The target is a nucleotidyl transferase AbiEii/AbiGii toxin family protein from Gammaproteobacteria, possibly one domain of it. The binder is a nanobody. Residues are numbered sequentially along each chain as shown, not by an antibody scheme.

Target sequence: MSENPKITIPVASPAGICLLKLISWLDRNIELRPKDASDFEYLIESYSKIPEIFDALYDQGYMEAQEWDEIKASTMKLANDVSEIASIETKAFLETELFNNDAKKEQFVRDMERNTHKNFTQCEELFIIFKNSFLKVG
Starting design: QVQLVESGGGLVQAGDSLRLSCAASGRTDSILLLGWFRQAPGKERERVASIFRTIGFKDYADSVKGRFTISRDNAKRTLYLQMNTLKPEDTAVYYCAALSHSLEEYWGQGTQVTVSS

This is the structural model for those sequences.
Amino acid sequence: MSENPKITIPVASPAGICLLKLISWLDRNIELRPKDASDFEYLIESYSKIPEIFDALYDQGYMEAQEWDEIKASTMKLANDVSEIASIETKAFLETELFNNDAKKEQFVRDMERNTHKNFTQCEELFIIFKNSFLKVG
Amino acid sequence: QVQLVESGGGLVQAGDSLRLSCAASGRTDSILLLGWFRQAPGKERERVASIFRTIGFKDYADSVKGRFTISRDNAKRTLYLQMNTLKPEDTAVYYCAALSHSLEEYWGQGTQVTVSS
């Protein structure tokens, strides 16, 4: 049978998927949400493997800003791209409920480390880079 | 794991109002985002409106802003589309859709809305 059309939030883009995973993590119970955070971490690690993103990391100053650390540059770029598609209301929601909520931040970072070789400190570092770029705070 | 059933379509005159309903069943707590789409003959399916299940943020296509309202009744697990000031160009099959937290798509079978001039 024919394929159904996709819901029109830009779920086909990595930035769109990233935004939805952040919201989904806040929406789900503690037993189910860890996958949302581990998918977020995976998106960070895979974003620079997209050729046009890789080029932008060099051409738009992300690599230099992150001292030539590709994963940190990828994080910064992804956060900027997610910020550009998120509505003002969605940004405010994520700021209040996740990025500026210490308990939720800690829980999210612990969930990020579940399917990666990175430890809590490394995942926290990426989360903070993401937060600062998403919220446009230096 | 989610089933969606639309109702409320029909034939109306331009300027009339119509309310579509979508009953959701199954693992509805797995739903992140709900929406209405429509497809006119010979055209691609397009998004009409969407709403996040829990936080309630809404988004609308420009062609329906100010005329259509998406809403939800959590207790009844029902999604609504209130369509006011209907125009012949609103004629389409309207589909209820859901996106799960794991980004799985679920679709209803659609309900026909026909607006005569």
């Amino acid at each position: 049978m024919s394929e159904n059309p996709k819901i029109t939030i830009p779920v086909a883009s990595p930035a769109g998927i990233c935004l939805l995973k952040l919201i989904s993590w806040l929406d789900r119970n503690i037993e189910l949400r860890p996958k949302d955070a581990s998918d977020f971490e995976y998106l960070i690690e895979s974003y620079s493997k997209i050729p046009e993103i890789f080029d932008a990391l060099y051409d738009q100053g992300y690599m230099e800003a992150q001292e030539w650390d590709e994963i940190k540059a990828s994080t910064m770029k992804l956060a900027n791209d997610v910020s550009e598609i998120a509505s003002i209301e969605t940004k405010a929601f994520l700021e209040t409920e996740l990025f500026n909520n210490d308990a939720k931040k800690e829980q999210f970072v612990r969930d990020m480390e579940r399917n990666t070789h990175k430890n809590f400190t490394q995942c926290e570092e990426l989360f903070i880079i993401f937060k600062n770029s998403f919220l446009k705070v230096g | 794991q989610v089933q969606l059933v639309e109702s409320g379509g029909g034939l109306v005159q331009a300027g009339d109002s119509l309310r579509l309903s979508c009953a959701a069943s199954g693992r509805t707590d797995s739903i992140l985002l709900l929406g209405w789409f429509r497809q006119a003959p010979g055209k691609e399916r397009e998004r009409v409106a969407s709403i996040f299940r829990t936080i309630g943020f809404k988004d609308y296509a420009d062609s329906v802003k100010g005329r259509f309202t998406i809403s939800r009744d959590n207790a009844k697990r029902t999604l609504y589309l209130q369509m006011n000031t209907l125009k012949p160009e609103d004629t389409a099959v309207y589909y209820c859709a859901a996106l799960s937290h794991s980004l799985e798509e679920y679709w209803g079978q659609g309900t026909q809305v026909t607006v005569s001039s």

The starting design was modelled with all three of its variable loops (CDRs) on the target. In CDR1, L32 lay against the target's L20, I23 and S24, and L33 against its I9. In CDR2, F52 packed on L20 and I23, R53 formed a salt bridge with D27, T54 hydrogen-bonded to D27, I55 met F93, and F57 covered E89, T90 and F93. In CDR3, L99 touched V11, L103 sat on I17 and L20, and H101 packed on S24, D27 and R28 while hydrogen-bonding to D27. Framework residues R45, R47 and W107 reached the target's P5 and T8. The site is thus a greasy helical surface with a charged spot, D27 beside R28.

Nothing here was measured in a laboratory: the structures are models, and each effect was called from a structure prediction model's own rating of the interface. Each mutant was compared with the current lead, the best design up to that point.

## Mutant 1: E105→L

E105, late in CDR3, made only marginal contact with the target's I7. The swap replaced its acid with a nonpolar side chain. It was computed to be favorable, and L105 entered the current lead. The binder shifted in the model, L105 held no lasting contact, and T54 lost its packing on D27, though not its hydrogen bond. Shedding a negative charge beside a nonpolar residue may have helped, but the contacts do not show how.

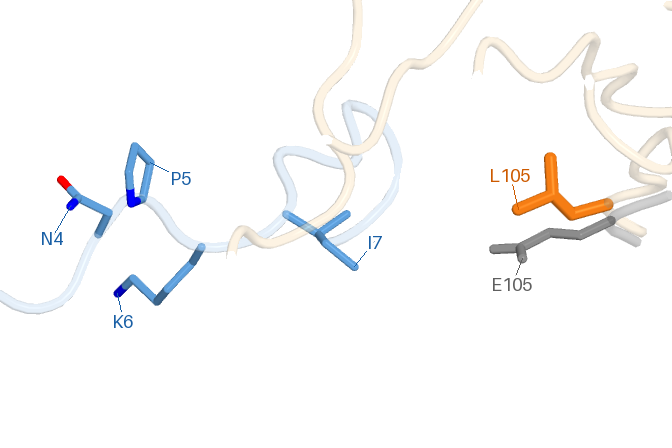
E105→L in close-up, with the old side chain in gray, the new one in orange and the target's N4, P5, K6 and I7 in blue. Each close-up shows one of several predicted models, with close polar atoms joined by dashes; a bond that most other predictions lack is treated as absent in the text.

## Mutant 2: E104→D

E104, the neighboring CDR3 residue, had no stable contact with the target. Aspartate kept the negative charge on a shorter side chain. The swap was predicted to be tolerated, with essentially no change, and the lead stayed as it was. The pose moved, but D104 found no stable partner either, which fits a position where side-chain length matters little.

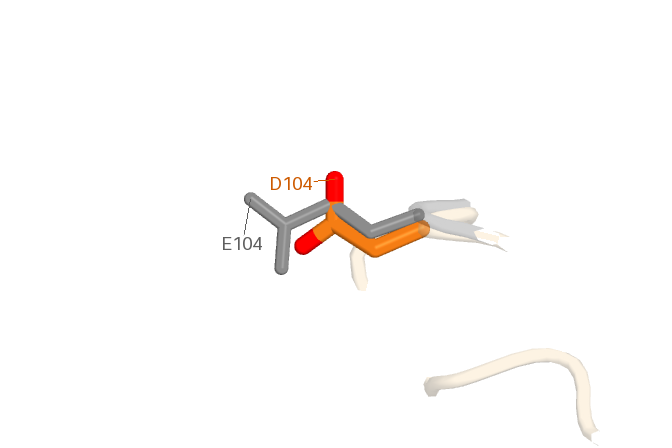
E104→D in close-up, with no target residue near enough to be drawn.

## Mutant 3: T54→R/H101→D

Both residues served the target's D27: T54 (CDR2) hydrogen-bonded to it, and H101 (CDR3) did the same while packing on S24, D27 and R28. Predicted affinity fell sharply, and the pair was dropped. The model gave no dependable placement for either new side chain. D101 would bring a second negative charge near D27, a likely source of repulsion, but the swaps were not separated.

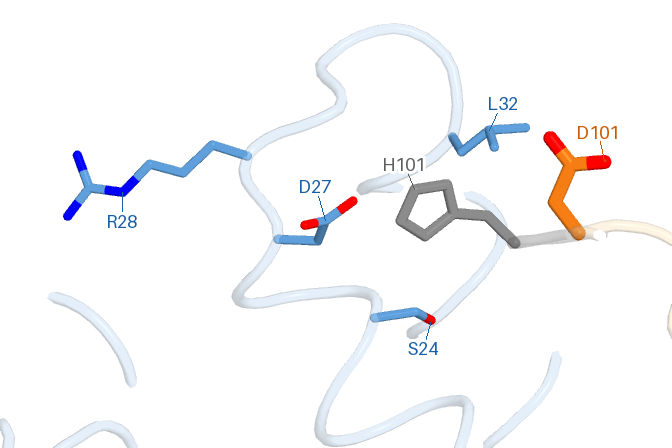
H101→D in close-up, with the target's S24, D27, R28 and L32.

## Mutant 4: R53→K/H101→Y

R53 (CDR2) held the salt bridge to the target's D27, and H101 packed and hydrogen-bonded beside it. This mutant was predicted to be severely damaging, so the current lead stood. No trustworthy pose remained to show what K53 or Y101 touched. Lysine keeps the positive charge, so charge loss cannot be the explanation, and the pair leaves open which swap did the harm.

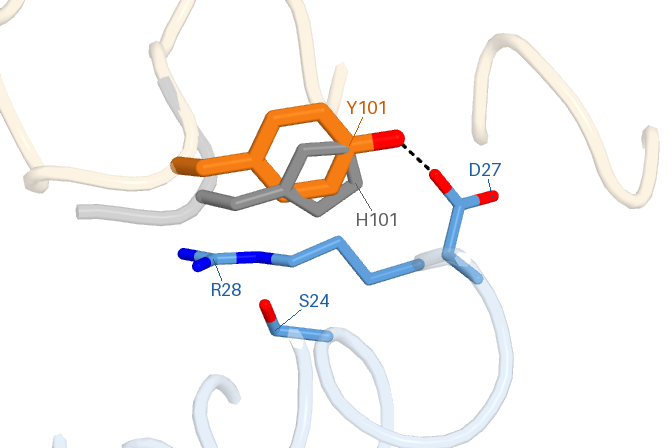
H101→Y in close-up, with the target's S24, D27 and R28.

## Mutant 5: R53→N

Here R53 changed alone, putting its salt bridge with the target's D27 directly at stake. The modelled interface deteriorated greatly, and the swap was not kept. N53 could not be placed with confidence. Asparagine carries no charge and so cannot form a salt bridge, which probably contributed to the loss in this version of the binder.

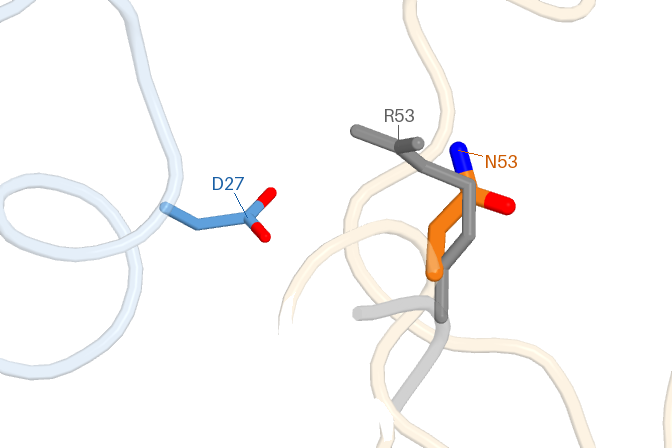
R53→N in close-up, with the target's D27.

## Mutant 6: I31→N/F57→M

I31 (CDR1) only grazed the target's D27, whereas F57 (CDR2) packed on E89, T90 and F93. The double swap was computed to be strongly unfavorable, and the lead was unchanged. Neither new residue had a reliable position. Methionine is still nonpolar while N31 is polar, but without a trusted pose the contacts do not say which swap was at fault.

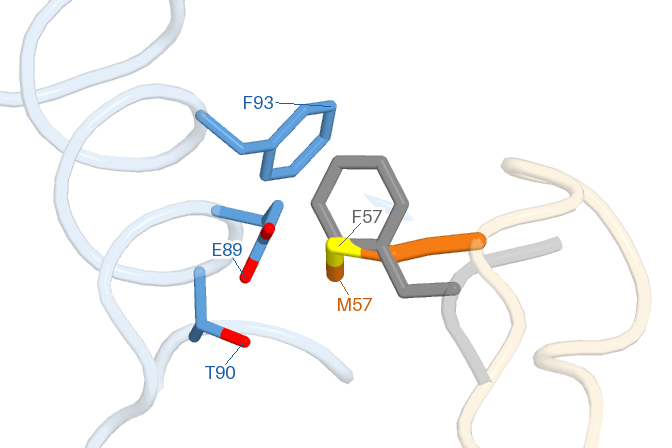
F57→M in close-up, with the target's E89, T90 and F93.

## Mutant 7: F57→Y

The same F57, packed on the target's E89, T90 and F93, was next exchanged for its closest aromatic relative, which differs by one hydroxyl group. Predicted affinity dropped steeply, and F57 stayed. Y57 had no dependable pose. The added polar group may have been poorly accommodated at a contact that includes F93, though this is only an inference.

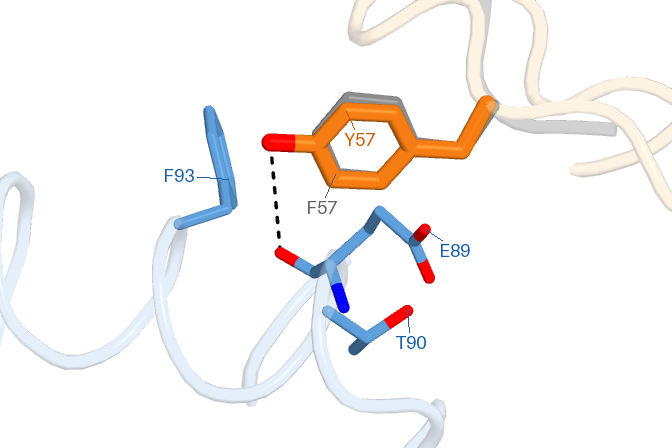
F57→Y in close-up, with the target's E89, T90 and F93.

## Mutant 8: F52→K

F52 (CDR2) packed on the target's L20 and I23, part of the nonpolar helical surface. Lysine was predicted to be highly damaging there, and the swap was discarded. The model did not settle on a position for K52. A charged side chain is a poor substitute for an aromatic ring against leucine and isoleucine, which likely explains the result.

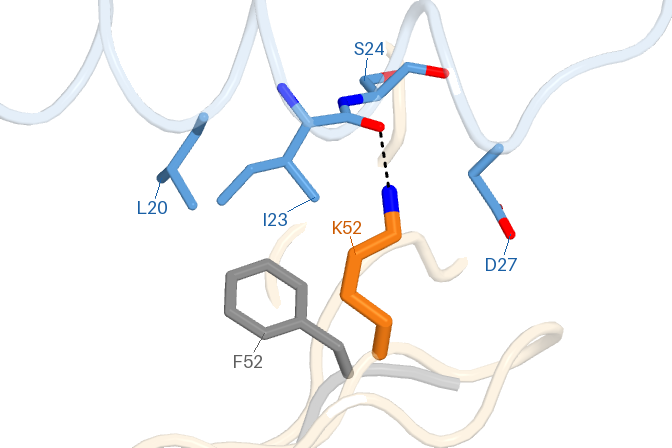
F52→K in close-up, with the target's L20, I23, S24 and D27.

## Mutant 9: T54→V

T54 hydrogen-bonded to the target's D27. Valine is close to threonine in size but has no hydroxyl. The modelled interface worsened dramatically, and T54 was retained. V54 had no confident placement. Because size barely changed, the lost ability to hydrogen-bond near a charged aspartate is the likeliest cause.

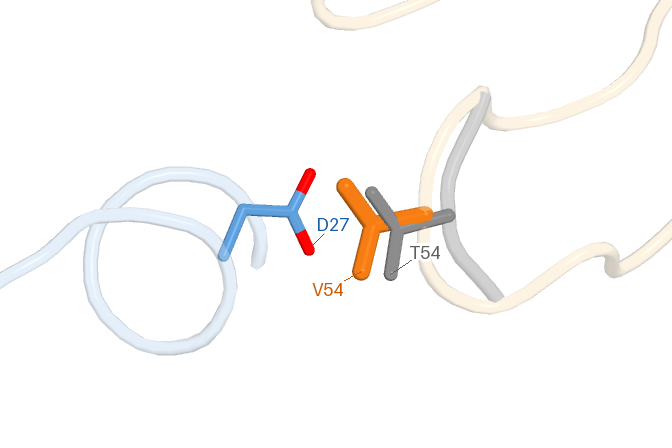
T54→V in close-up, with the target's D27.

## Mutant 10: T54→N

Position 54 changed again, this time from T54, with its hydrogen bond to the target's D27, to another polar residue. The swap was computed to be favorable, and N54 joined L105 in the current lead. N54 packed on D27, yet R53 lost its salt bridge to that same residue. A compact polar side chain seems to suit this spot, but the contacts do not explain why the gain outweighed the lost bridge.

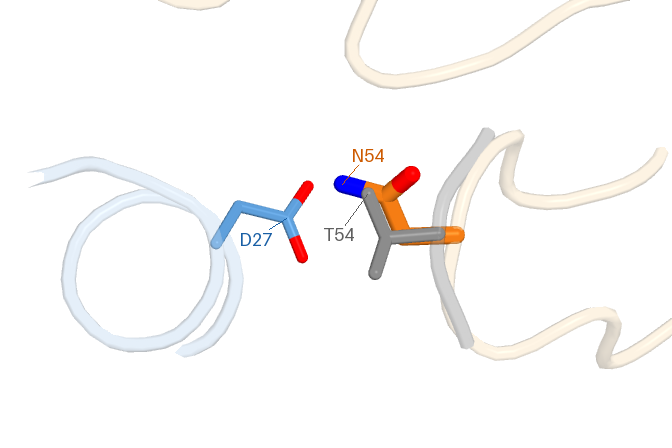
T54→N in close-up, with the target's D27.

## Mutant 11: H101→Y

H101 packed on the target's S24, D27 and R28 and hydrogen-bonded to D27. Tyrosine was now tried there alone. It was predicted to be severely damaging, and H101 remained. Oddly, Y101 kept every one of those contacts. The pose shifted, L32 traded I23 for D27, and N54 gained hydrogen bonds to D27 through both its backbone and its side chain. The contacts do not account for the loss.

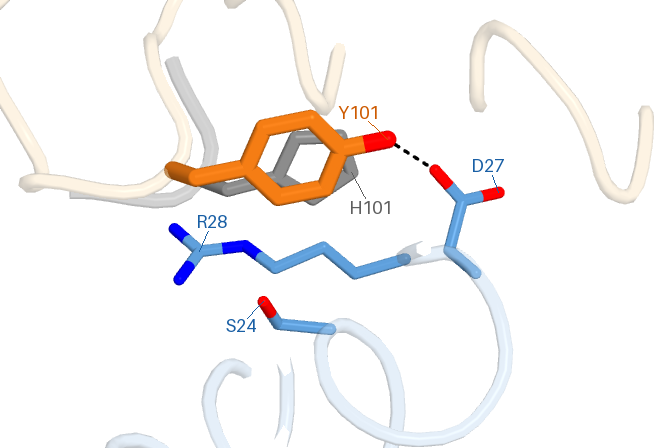
H101→Y in close-up, with the target's S24, D27 and R28.

## Mutant 12: N54→H/L105→W

In the current lead, N54 packed on the target's D27 and L105 on I7 and I9. Predicted affinity fell heavily with both replaced, and neither swap was carried forward. The model offered no firm position for H54 or W105. Both newcomers are bulkier, so crowding is possible, but their effects cannot be separated.

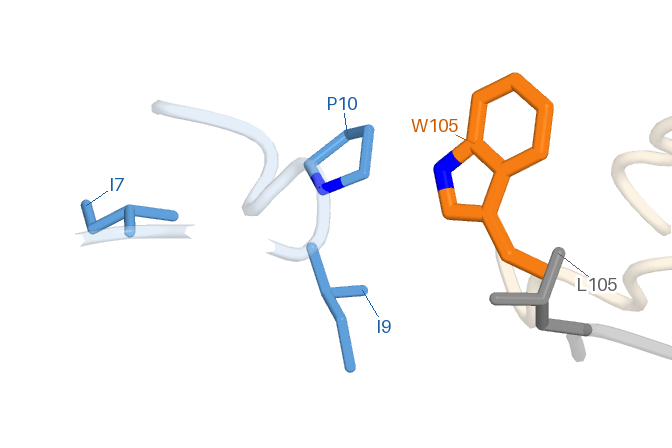
L105→W in close-up, with the target's I7, I9 and P10.

## Mutant 13: F52→M/L103→S

F52 packed on the target's L20 and I23, and L103 (CDR3) on I17 and L20. The pair was computed to be very unfavorable and was set aside. M52 touched I23, D27 and F93, while S103 only brushed L20. The pose shifted; L32 and N54 gained contacts with D27, but H101 lost its hydrogen bond there. Small, polar serine probably could not replace leucine's nonpolar packing, though M52 may share the blame.

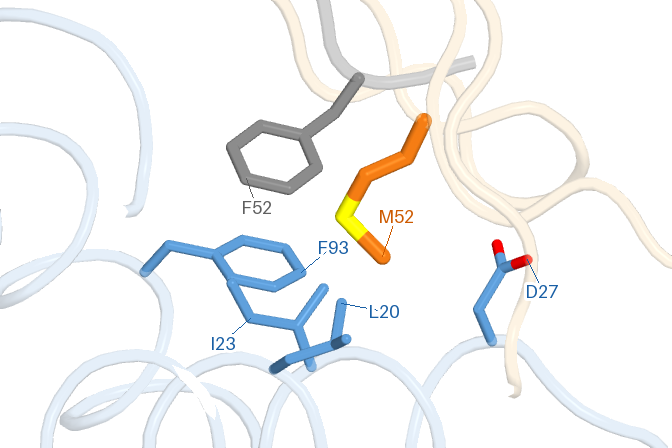
F52→M in close-up, with the target's L20, I23, D27 and F93.

## Mutant 14: N54→R/L105→V

N54 lay against the target's D27, and L105 against I7 and I9. The modelled interface deteriorated plainly, though not drastically, and the lead was kept. R54 packed on D27 and its side chain hydrogen-bonded to D27's backbone, and R53 regained its salt bridge. V105 lost stable contact as the pose moved. More contacts at D27 did not bring a better prediction, and the pair does not reveal why.

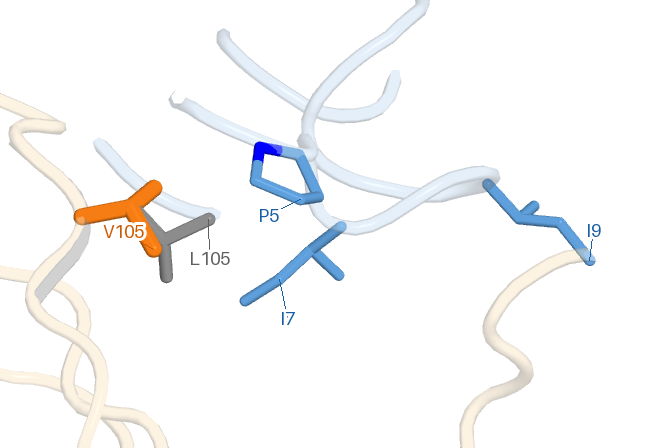
L105→V in close-up, with the target's P5, I7 and I9.

## Mutant 15: L105→T

L105 alone was exchanged, placing its packing on the target's I7 and I9 in question. The swap was predicted to be neutral, so L105 stayed. T105 held no lasting contact, the pose shifted, and N54 gained a hydrogen bond to D27. The contact with I7 and I9 was apparently either dispensable or offset elsewhere.

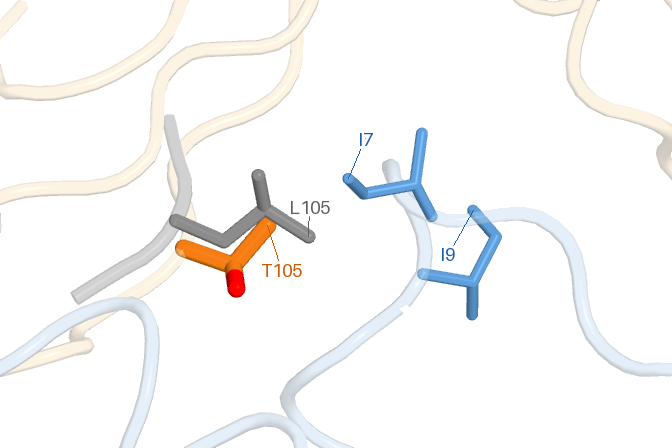
L105→T in close-up, with the target's I7 and I9.

## Mutant 16: L103→Y/L105→H

L103 packed on the target's I17 and L20, and L105 on I7 and I9. The double swap was predicted to be profoundly damaging and went no further. Neither Y103 nor H105 had a trustworthy pose. Tyrosine's extra size and hydroxyl may fit poorly against I17 and L20, but H105 changed too, so this stays tentative.

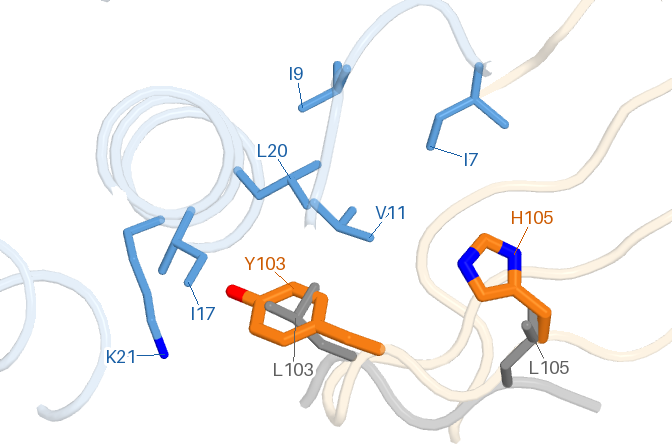
L103→Y/L105→H in close-up, with the target's I7, I9, V11, I17, L20 and K21.

## Mutant 17: F57→L/S102→D

F57 packed on the target's E89, T90 and F93, while S102 (CDR3) had no stable contact. Together the swaps were predicted to be advantageous, and both entered the lead. L57 kept T90 and F93 but gave up E89. D102 formed a salt bridge with R28, a natural pairing of opposite charges. The pose shifted, L32 reached D27, and N54 hydrogen-bonded to it. The new bridge is a plausible contributor, but neither swap was tested alone.

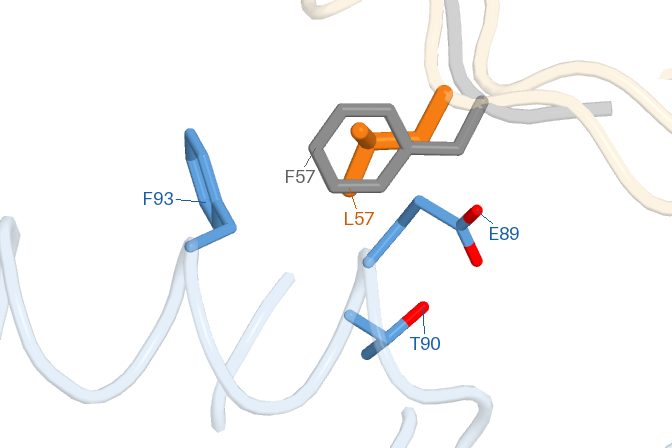
F57→L in close-up, with the target's E89, T90 and F93.

## The overall best

This last mutant was the overall best, carrying T54→N, F57→L, S102→D and E105→L, and was computed to be far better than the starting design.

Final design: QVQLVESGGGLVQAGDSLRLSCAASGRTDSILLLGWFRQAPGKERERVASIFRNIGLKDYADSVKGRFTISRDNAKRTLYLQMNTLKPEDTAVYYCAALSHDLELYWGQGTQVTVSS

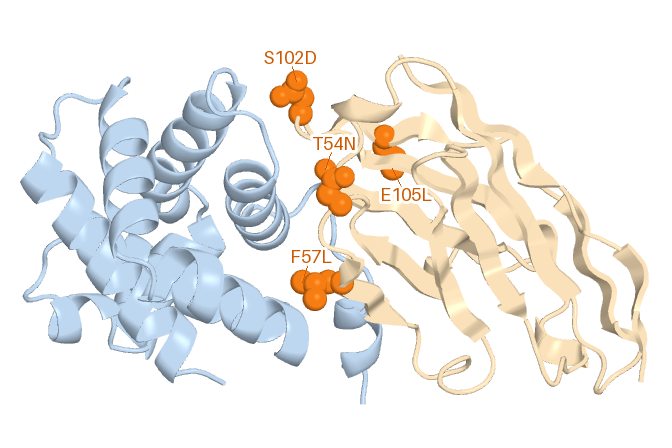
The whole final complex, with the target in pale blue, the binder in pale orange and the side chains that differ from the start as orange spheres.

## What this target wants from a binder

The predictions favor nonpolar side chains over the target's helical surface. In the final model, L32 and F52 covered L20 and I23, L103 covered I17, L20 and K21, and I55 and L57 met F93. At position 52, lysine alone was predicted to be damaging. At 103, serine and tyrosine both appeared in failing pairs, so leucine is the safer choice rather than a proven need. At 57, tyrosine alone scored poorly, while leucine did well only alongside D102.

Around D27 and R28, the predictions favor compact polar groups and matched charges. Asparagine was best at 54, and valine, which cannot hydrogen-bond through its side chain, was poor. H101 is best left alone: tyrosine failed there even with its contacts intact. An acid at 102 is promising opposite R28, though untested by itself.

R53 calls for caution. Asparagine was damaging there in an earlier lead, yet the final model shows no salt bridge from R53 to D27. Position 105 favored leucine over glutamate and tolerated threonine, and 104 accepted either acid. What to avoid, then, is charge against the L20 and I23 surface, loss of polarity at 54, and the assumption that more contacts mean a better predicted binder.